# Covering the sheet face of MinC with a small binder

## The covered surface

The surface this binder covers is one face of a β-sheet, nonpolar in the middle and ringed by loops that carry polar and charged groups. It belongs to the septum site-determining protein MinC from Bacillota, a protein that helps bacteria place their division site; the chain used here may be a single domain of it.

Target sequence: MLSANEGETSAGISQGAIPSGTRAQPGKDNHTFLVCRTVRSGQVIKYPGNVVVMGDVHPGGEVVATGHVIIMGTLKGVVHAGAEGNEKAVVLAFHLQPTQLRIAGYIGRAPDDGDNTGTGGPEMARVQDDTVVIEKYQPGNEKRWLTQS

The binder is a minibinder of 86 residues, and the design starts from this chain.

Starting sequence: MELEELRRDGDSFLLIVRSKGGRKMVFRGRYNPNDDILNLTVAILYRNENDREVVALEIELTSPANEREFRRFAREFVRRARRLAQ

The two are predicted to dock like this:
Amino acid sequence: MLSANEGETSAGISQGAIPSGTRAQPGKDNHTFLVCRTVRSGQVIKYPGNVVVMGDVHPGGEVVATGHVIIMGTLKGVVHAGAEGNEKAVVLAFHLQPTQLRIAGYIGRAPDDGDNTGTGGPEMARVQDDTVVIEKYQPGNEKRWLTQS
Amino acid sequence: MELEELRRDGDSFLLIVRSKGGRKMVFRGRYNPNDDILNLTVAILYRNENDREVVALEIELTSPANEREFRRFAREFVRRARRLAQ
Repeated sequence: MLSANEGETSAGISQGAIPSGTRAQPGKDNHTFLVCRTVRSGQVIKYPGNVVVMGDVHPGGEVVATGHVIIMGTLKGVVHAGAEGNEKAVVLAFHLQPTQLRIAGYIGRAPDDGDNTGTGGPEMARVQDDTVVIEKYQPGNEKRWLTQS
Repeated sequence: MELEELRRDGDSFLLIVRSKGGRKMVFRGRYNPNDDILNLTVAILYRNENDREVVALEIELTSPANEREFRRFAREFVRRARRLAQ
């Protein structure tokens, strides 16, 4: 019984802000595991829900979630959001420099080197058109989103 | 990245961090001791050319937590946020 706030209904959460039901979205009904430390090399976090890491994920560290993954720090290790096929899951981090990033069944590439024009801003990875893309904000041109190579 | 705002009032907290490129991440939380639930909202916003903030993403999350776990989380949350101020 995972969704104390959903089931469908249990939007627990806050309420019906996110509709539940038809195409159940794990992130809407998912409980969240809060990891209050850095995930270090050799450590693995697996959770059937969302995961929030208050720290970094080092190379060799791994986070696997069936929902969203949010890193309040730098992701350098391995992450898998939406691990049971939820293509709507996202990965957020202050810096995305992963060894490997997966969402659902799609594997993304690490961004080219750490110099993004966003300069250390929050970054988001999501599935778009069957591929994992890293969204980059480009001032003055909100439609210019870059697909990372 | 800069710390723009950090508040903690009893059972709730707010963190706003901002990049120099204008993108913000807003973390907001509220602990409900009656249900032992911590509710979090995480949002990404950016400023468009009209100087208005636009929400690019907003995620609502829940985490079961008793009071002791909440206090530990809140303490770590504040500590991590302060390190962002560098």

Structures and outcomes alike are computed by a prediction model, and no experiment has confirmed any of them.

On the target, L34, M54, I70, M72 and L92 make up much of the nonpolar middle. F94, P122 and Y137 add a second greasy area, while D56, E135 and E142 bring negative charge. The binder answers with strands and one long helix. In the starting model, binder F27 rests on target I70 and M72, binder F73 reaches L34, C36 and M54, and binder L61 covers T32 and N50. Binder T62 adds backbone hydrogen bonds to T32, extending the contact along the sheet edge.

## The helix, from F94 to L34

The first variant carries Y46K, E76R, L84F and A85F, and it outperforms the starting design in silico, so all four edits enter the working design. On the helix, F84 keeps the old leucine's contact with target F94 and adds G73 and H95, while F85 reaches F94 where alanine touches nothing. R76 now hydrogen-bonds to the backbone of C36. K46, on a strand, gives up the tyrosine's contacts with Y137 and E142. A likely reason for the gain is the larger aromatic surface beside F94, though the four edits are not separated.

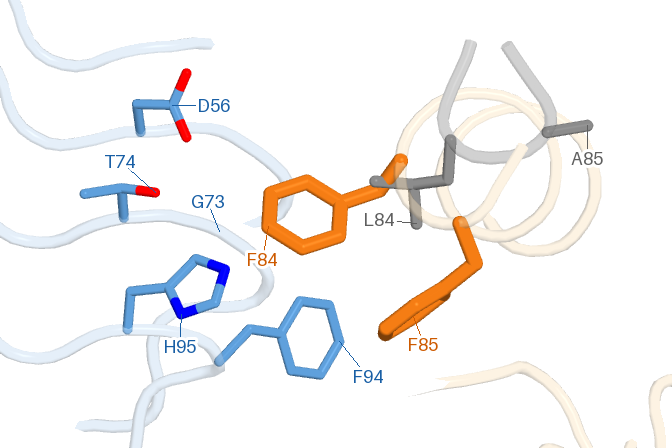
Close-up of L84F and A85F near target D56, G73, T74, F94 and H95, with the old side chains gray, the new ones orange and the target's residues blue. In every panel, a dashed line is a polar contact in that particular model; only those that persist from model to model count as bonds in the text.

The next variant pairs A56H on the fifth strand with A65V in the loop after it. It underperforms in silico by a wide margin, and the working design stays unchanged. Neither alanine touches the target beforehand, and the model no longer settles on a dependable placement for the binder. The contacts therefore cannot say which edit matters.

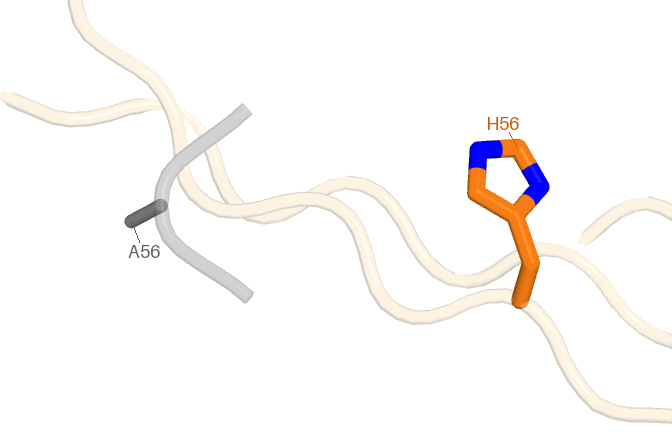
Close-up of A56H, with the variant laid onto the earlier design's pose and no target residue near enough to draw.

K20Q, in a loop, and F73L, on the helix, come next; together they underperform the working design in silico and are dropped. Q20 makes only marginal contact with target T119 and G120. L73 still reaches L34, C36 and M54, just as phenylalanine does, so the contact list does not explain the loss. Leucine's smaller, non-aromatic side chain may fill this area less well.

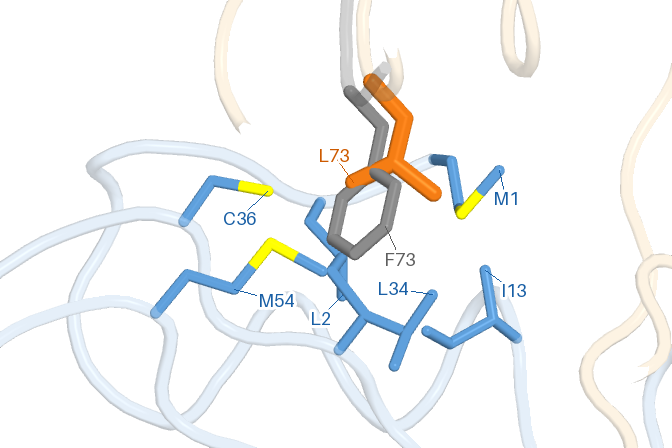
Close-up of F73L near target M1, L2, I13, L34, C36 and M54.

A43E and A56H, on neighboring parts of the binder sheet, make a variant that underperforms far below the working design in silico, so neither is kept. Neither new side chain meets the target. The losses lie elsewhere: binder M1 leaves F94 and P122, and binder F27 leaves I70, while I59 gains T32. Why these two edits would shift the pose is not clear from the contacts.

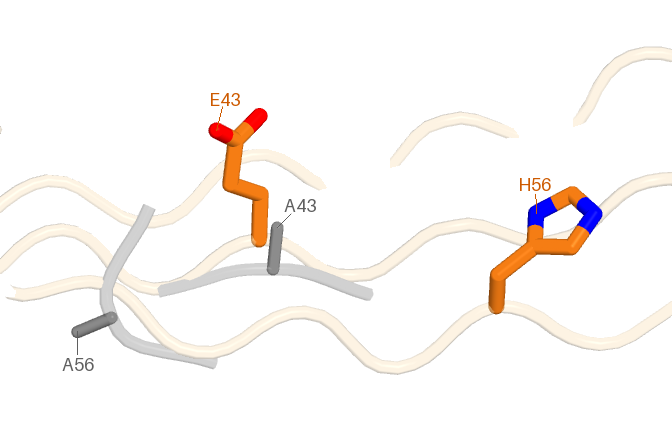
Close-up of A56H and A43E, with the old binder laid onto the new pose and no target residue near enough to draw.

## The T32 edge, the P122 loop and M54

S63L sits on the fifth strand and R76I on the helix. This variant underperforms in silico, and the working design keeps S63 and R76. L63 still packs against target T32 and L34 but loses serine's hydrogen bond to the backbone of T32. I76 moves to M54 and gives up arginine's hydrogen bond to the backbone of C36. One plausible cause is leucine's extra bulk at the sheet edge, but R76I may contribute as much.

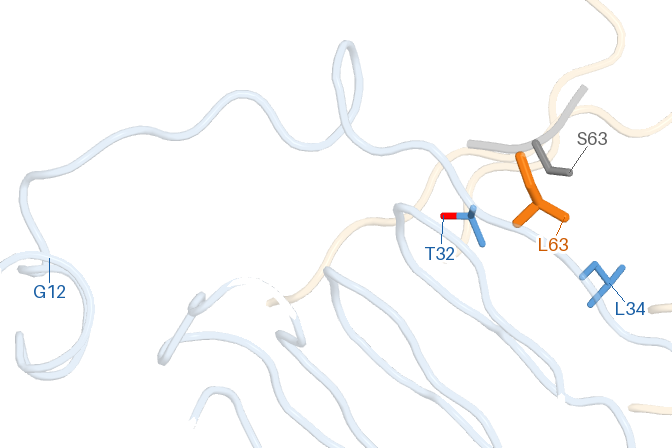
Close-up of S63L near target G12, T32 and L34.

With M1Q at the binder's first residue and S63T on the fifth strand, the variant performs on a par with the working design in silico, and neither edit is carried forward. Q1 keeps only G121 of methionine's contacts with F94, G120, G121 and P122. T63 retains all that S63 does at T32 and L34, as might be expected of two small side chains that both carry a hydroxyl. Contacts gained elsewhere, such as binder L40 on V52, may offset those lost.

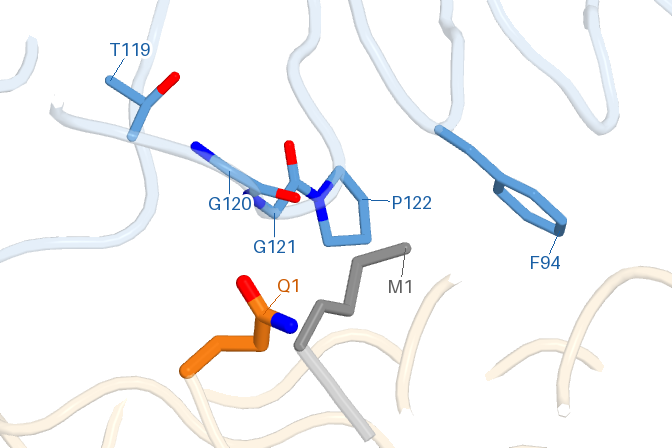
Close-up of M1Q near target F94, T119, G120, G121 and P122.

R23V, on the third strand, and R80L, on the helix, together outperform the working design in silico, and both are adopted. V23 keeps the contact with target Y137. R80 has a salt bridge with D56 and a hydrogen bond to the backbone of M72; L80 gives up both and stays packed on M54 and G55. The inference is that a nonpolar side chain suits the area around M54 better than a charged one, with the caveat that R23V changes at the same time.

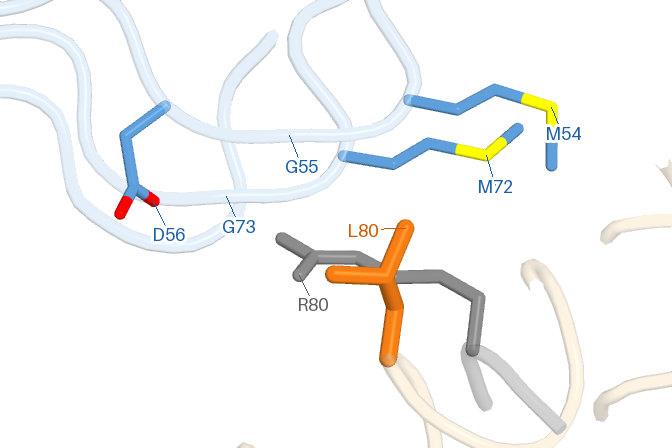
Close-up of R80L near target M54, G55, D56, M72 and G73.

The variant with D11Q, E60T, L61I and L80V underperforms the working design by a large margin in silico, and all four edits are set aside. I61 holds leucine's contacts with target T32 and N50. V80, however, leaves M54 and G55 for F94, and binder T62 loses its backbone hydrogen bond to N30. Valine is shorter than leucine, which may explain the lost reach at 80, but not necessarily the whole drop.

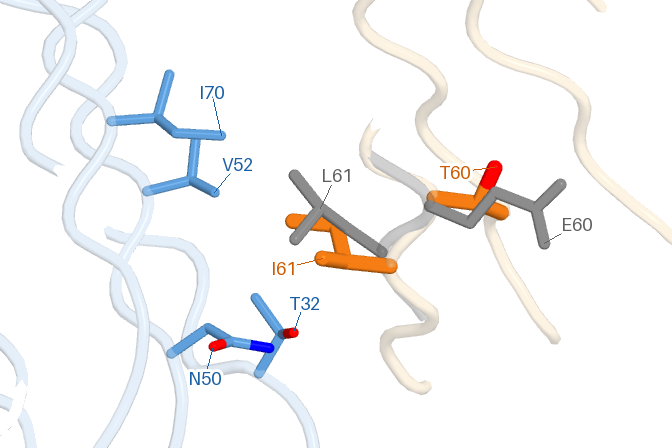
Close-up of L61I and E60T near target T32, N50, V52 and I70, with the old binder laid onto the new pose.

## H68 and the C36 to M54 side

A56H and I59L, both on the fifth strand, give a variant that underperforms very heavily in silico, so the working design stands. Before the change, A56 is free of the target and I59 packs on H68. Afterward the predicted placement is too uncertain to read. Isoleucine and leucine are equally nonpolar and equal in size, so only their difference in shape is left to suspect at 59.

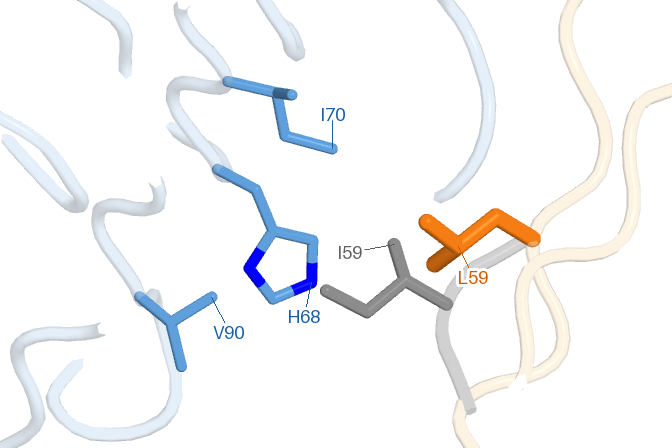
Close-up of I59L near target H68, I70 and V90, with the variant laid onto the earlier design's pose.

K20R, in a loop, and T41I, on the fourth strand, also leave the variant far behind the working design in silico, and both are rejected. K20 only grazes target P139 and T41 has no lasting contact, while the new model offers no trustworthy pose. Since K20R preserves the positive charge, simple charge loss is not the answer, and the cause stays open.

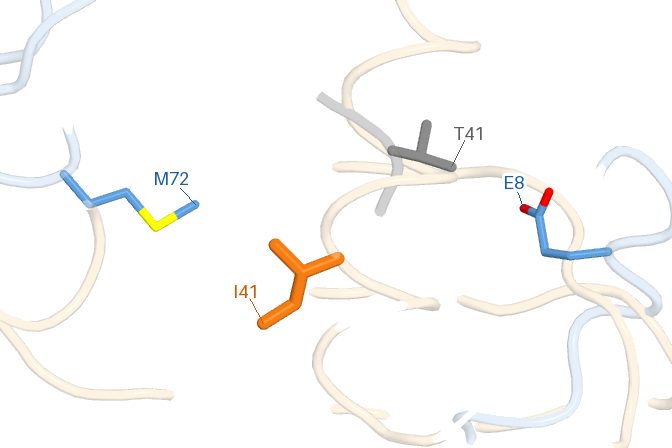
Close-up of T41I near target E8 and M72, with the variant laid onto the earlier design's pose.

E60D, on the fifth strand, and R76A, on the helix, make a variant that underperforms in silico by a wide margin; the working design does not change. R76 packs on target C36 and M54 and hydrogen-bonds to the backbone of M54. Alanine is too small to do the same, a reasonable suspect for the fall. E60 has only a faint contact with N30, and the variant's own pose is unreliable.

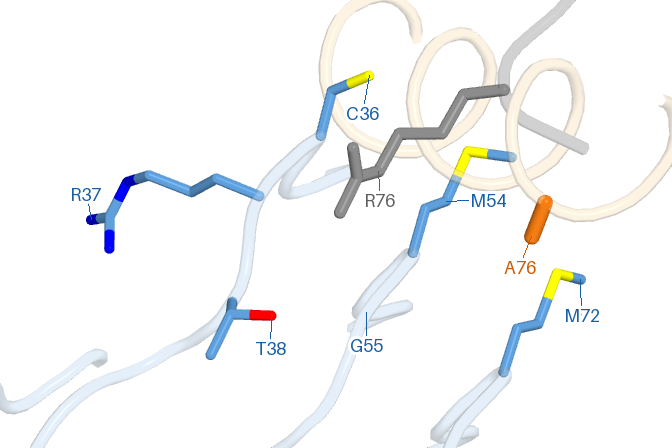
Close-up of R76A near target C36, R37, T38, M54, G55 and M72, with the variant laid onto the earlier design's pose.

A56H and S63A, both on the fifth strand, form a variant that outperforms the working design in silico, and both edits are retained. H56 now packs on target E135 and hydrogen-bonds to it. A63 loses serine's hydrogen bond to the backbone of T32 but keeps its packing on T32 and L34. A polar histidine plausibly suits the acidic E135, yet the gain belongs to the pair: A56H falls short in its earlier combinations.

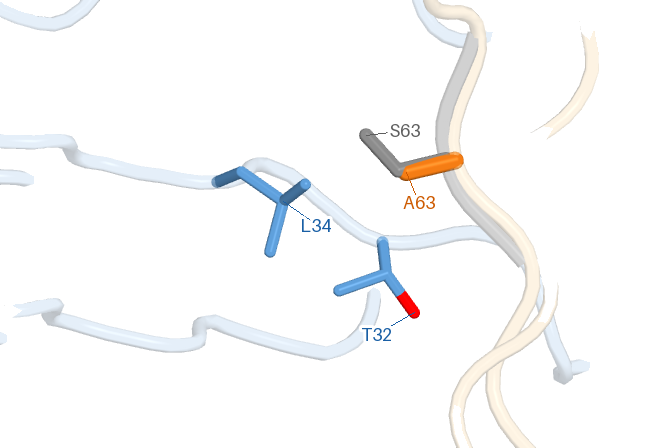
Close-up of S63A near target T32 and L34, with the old binder laid onto the new pose.

## L92 and F94, L34 and C36

F27M, on the third strand, and F73A, on the helix, underperform together in silico and are not kept. M27 trades target L92 for M72 while holding F94. A73 keeps M54 but loses L34 and C36. Alanine's small size readily accounts for those lost contacts, though the effect of each edit cannot be split out.

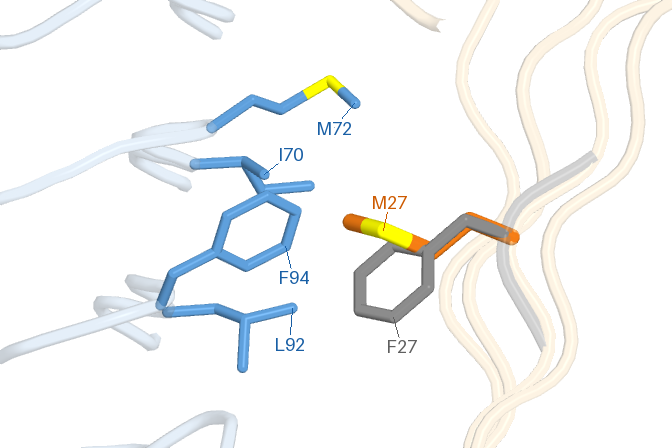
Close-up of F27M near target I70, M72, L92 and F94, with the old binder laid onto the new pose.

The variant with M25F, F27Y, I37H and F84I underperforms in silico, leaving the working design in place. F25 holds target P122 and Y137, and H37 meets nothing. Y27 exchanges L92 for M72, and I84 loses G73 while keeping F94 and H95. Tyrosine's added hydroxyl may be a poor match for this greasy area, but four edits share the result.

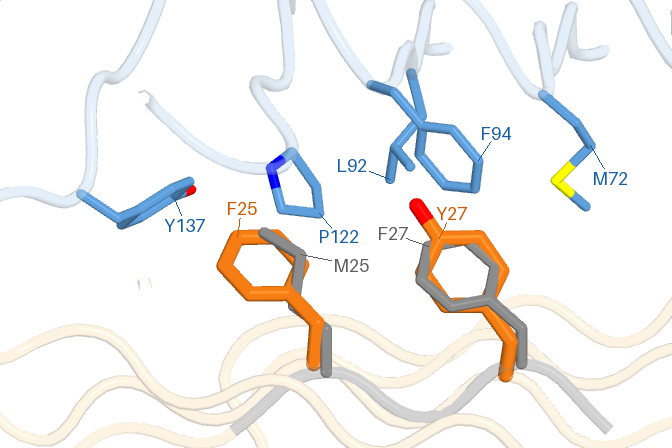
Close-up of F27Y and M25F near target M72, L92, F94, P122 and Y137.

R72K and F73M are adjacent on the helix, and the variant underperforms the working design by a great deal in silico; neither edit is taken up. R72 packs on target C36, and F73 on L34, C36 and M54. With no dependable pose afterward, the new contacts are unknown. Lysine keeps the charge at 72, whereas methionine removes the aromatic ring at 73, a possible but unproven cause.

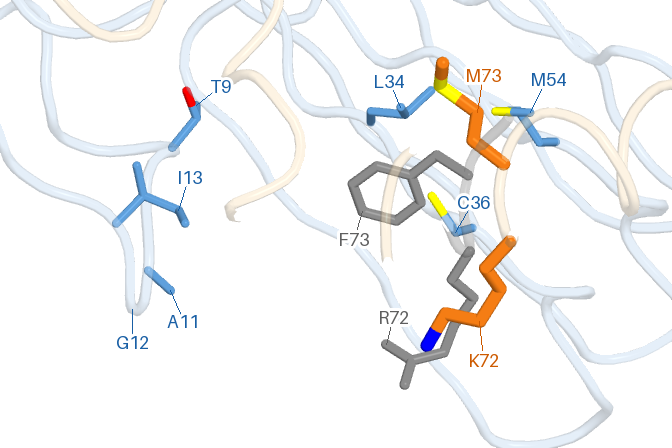
Close-up of F73M and R72K near target T9, A11, G12, I13, L34, C36 and M54.

I59L, on the fifth strand, and L80Q, on the helix, yield a variant far weaker than the working design in silico, which therefore remains as it is. I59 covers target H68, and L80 covers M54 and G55. The pose becomes too uncertain to compare contacts. Glutamine's polarity is an awkward fit beside M54 and may add to the loss.

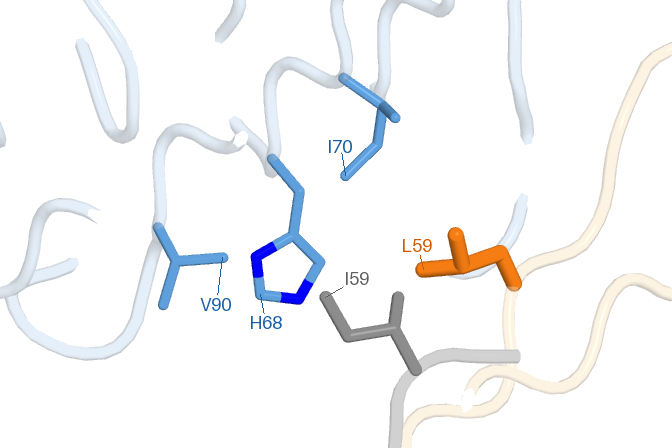
Close-up of I59L near target H68, I70 and V90, with the variant laid onto the earlier design's pose.

## N30, T32 and back to M54

H56V, L61T and T62N on the fifth strand join F84M on the helix. The variant underperforms by a wide margin in silico, and the working design keeps its residues. V56 loses target E135 and gains only a weak touch of W145. T61 forms hydrogen bonds with T32, N50 and the backbone of N30, but no longer packs on N50. N62 preserves the backbone bonds to N30 and T32, while M84 keeps F94 and loses G73 and H95. Valine cannot replace histidine's polar link to E135, one likely cost among several.

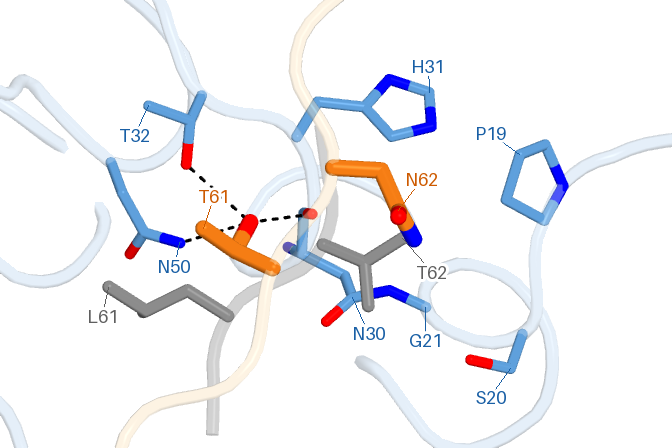
Close-up of L61T and T62N near target P19, S20, G21, N30, H31, T32 and N50.

T62L, on the fifth strand, and L80S, on the helix, make a variant that underperforms severely in silico, and neither edit goes forward. T62 pairs with target N30 and T32 through its backbone, and L80 packs on M54 and G55. No reliable pose follows. Serine is smaller and more polar than leucine, so a weaker grip near M54 is a fair guess, while the part played by T62L is unresolved.

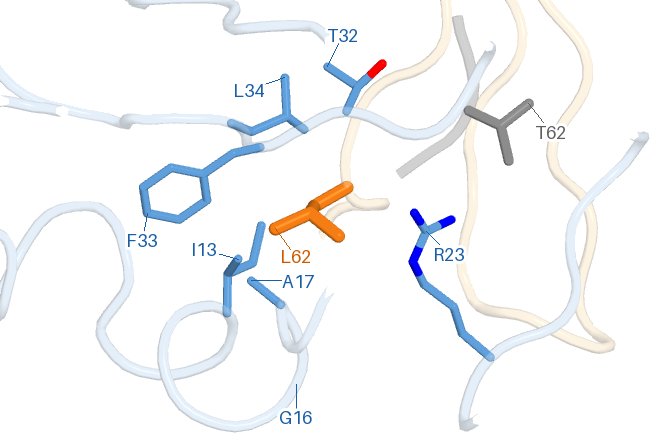
Close-up of T62L near target I13, G16, A17, R23, T32, F33 and L34, with the variant laid onto the earlier design's pose.

E49P, in a loop, E60D, on the fifth strand, and E69Q and L80Q, on the helix, produce a variant that underperforms the working design by a large margin in silico, so none is adopted. Q80 hydrogen-bonds to the backbone of target M72 but abandons M54 and G55. Elsewhere H56 loses its hydrogen bond to E135, L57 leaves M124 and L61 leaves N50, even as K46 gains a salt bridge with E135. One new polar bond probably does not repay the lost nonpolar packing.

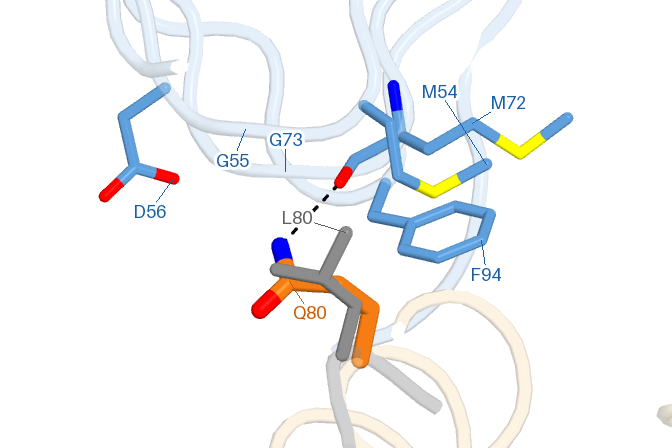
Close-up of L80Q near target M54, G55, D56, M72, G73 and F94.

## The finished interface

The best design overall is the working design formed when A56H and S63A join the earlier edits. It differs from the start by R23V, Y46K, A56H, S63A, E76R, R80L, L84F and A85F, and it far outperforms the start in silico.

Final sequence: MELEELRRDGDSFLLIVRSKGGVKMVFRGRYNPNDDILNLTVAILKRNENDREVVHLEIELTAPANEREFRRFARRFVRLARRFFQ

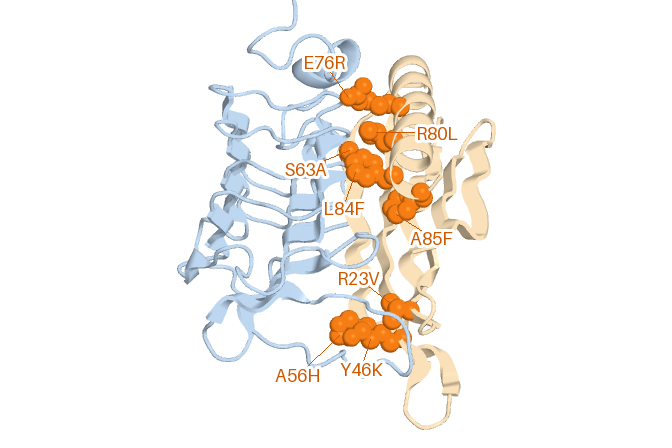
The whole final complex, with the target pale blue, the binder pale orange and the side chains that differ from the start shown as orange spheres.

## What this target wants from a binder

The predictions favor a nonpolar helix face against the target's sheet, anchored by aromatics. Binder F73 serves L34, C36 and M54; leucine, alanine and methionine there all sit in weaker variants. F84 serves G73, F94 and H95, and isoleucine and methionine fare no better in their combinations. On the third strand, F27 covers L92 and F94, and variants with methionine or tyrosine there fall behind.

Position 80 calls for leucine against M54 and G55. Variants with valine, serine or glutamine there all do far worse, though never as single edits. Position 76 seems to want arginine, which packs on C36 and M54 and bonds to the backbone of M54; isoleucine and alanine both accompany losses.

Along the fifth strand, the predictions favor isoleucine at 59 by H68, leucine at 61 by T32 and N50, and threonine at 62, whose backbone pairs with N30 and T32. A small residue suits 63: alanine appears in the best design, threonine in a variant level with its parent, and leucine in a weaker one. Histidine at 56 can engage E135, but its record depends on its partners, so it is best tested together with alanine at 63.

What to avoid, on this evidence, is a polar or shortened side chain at 80, a bulky one at 63, and the loss of the aromatic ring at 27, 73 or 84. Because every variant combines edits, these remain predicted preferences, and single changes would be the clearest way to test them.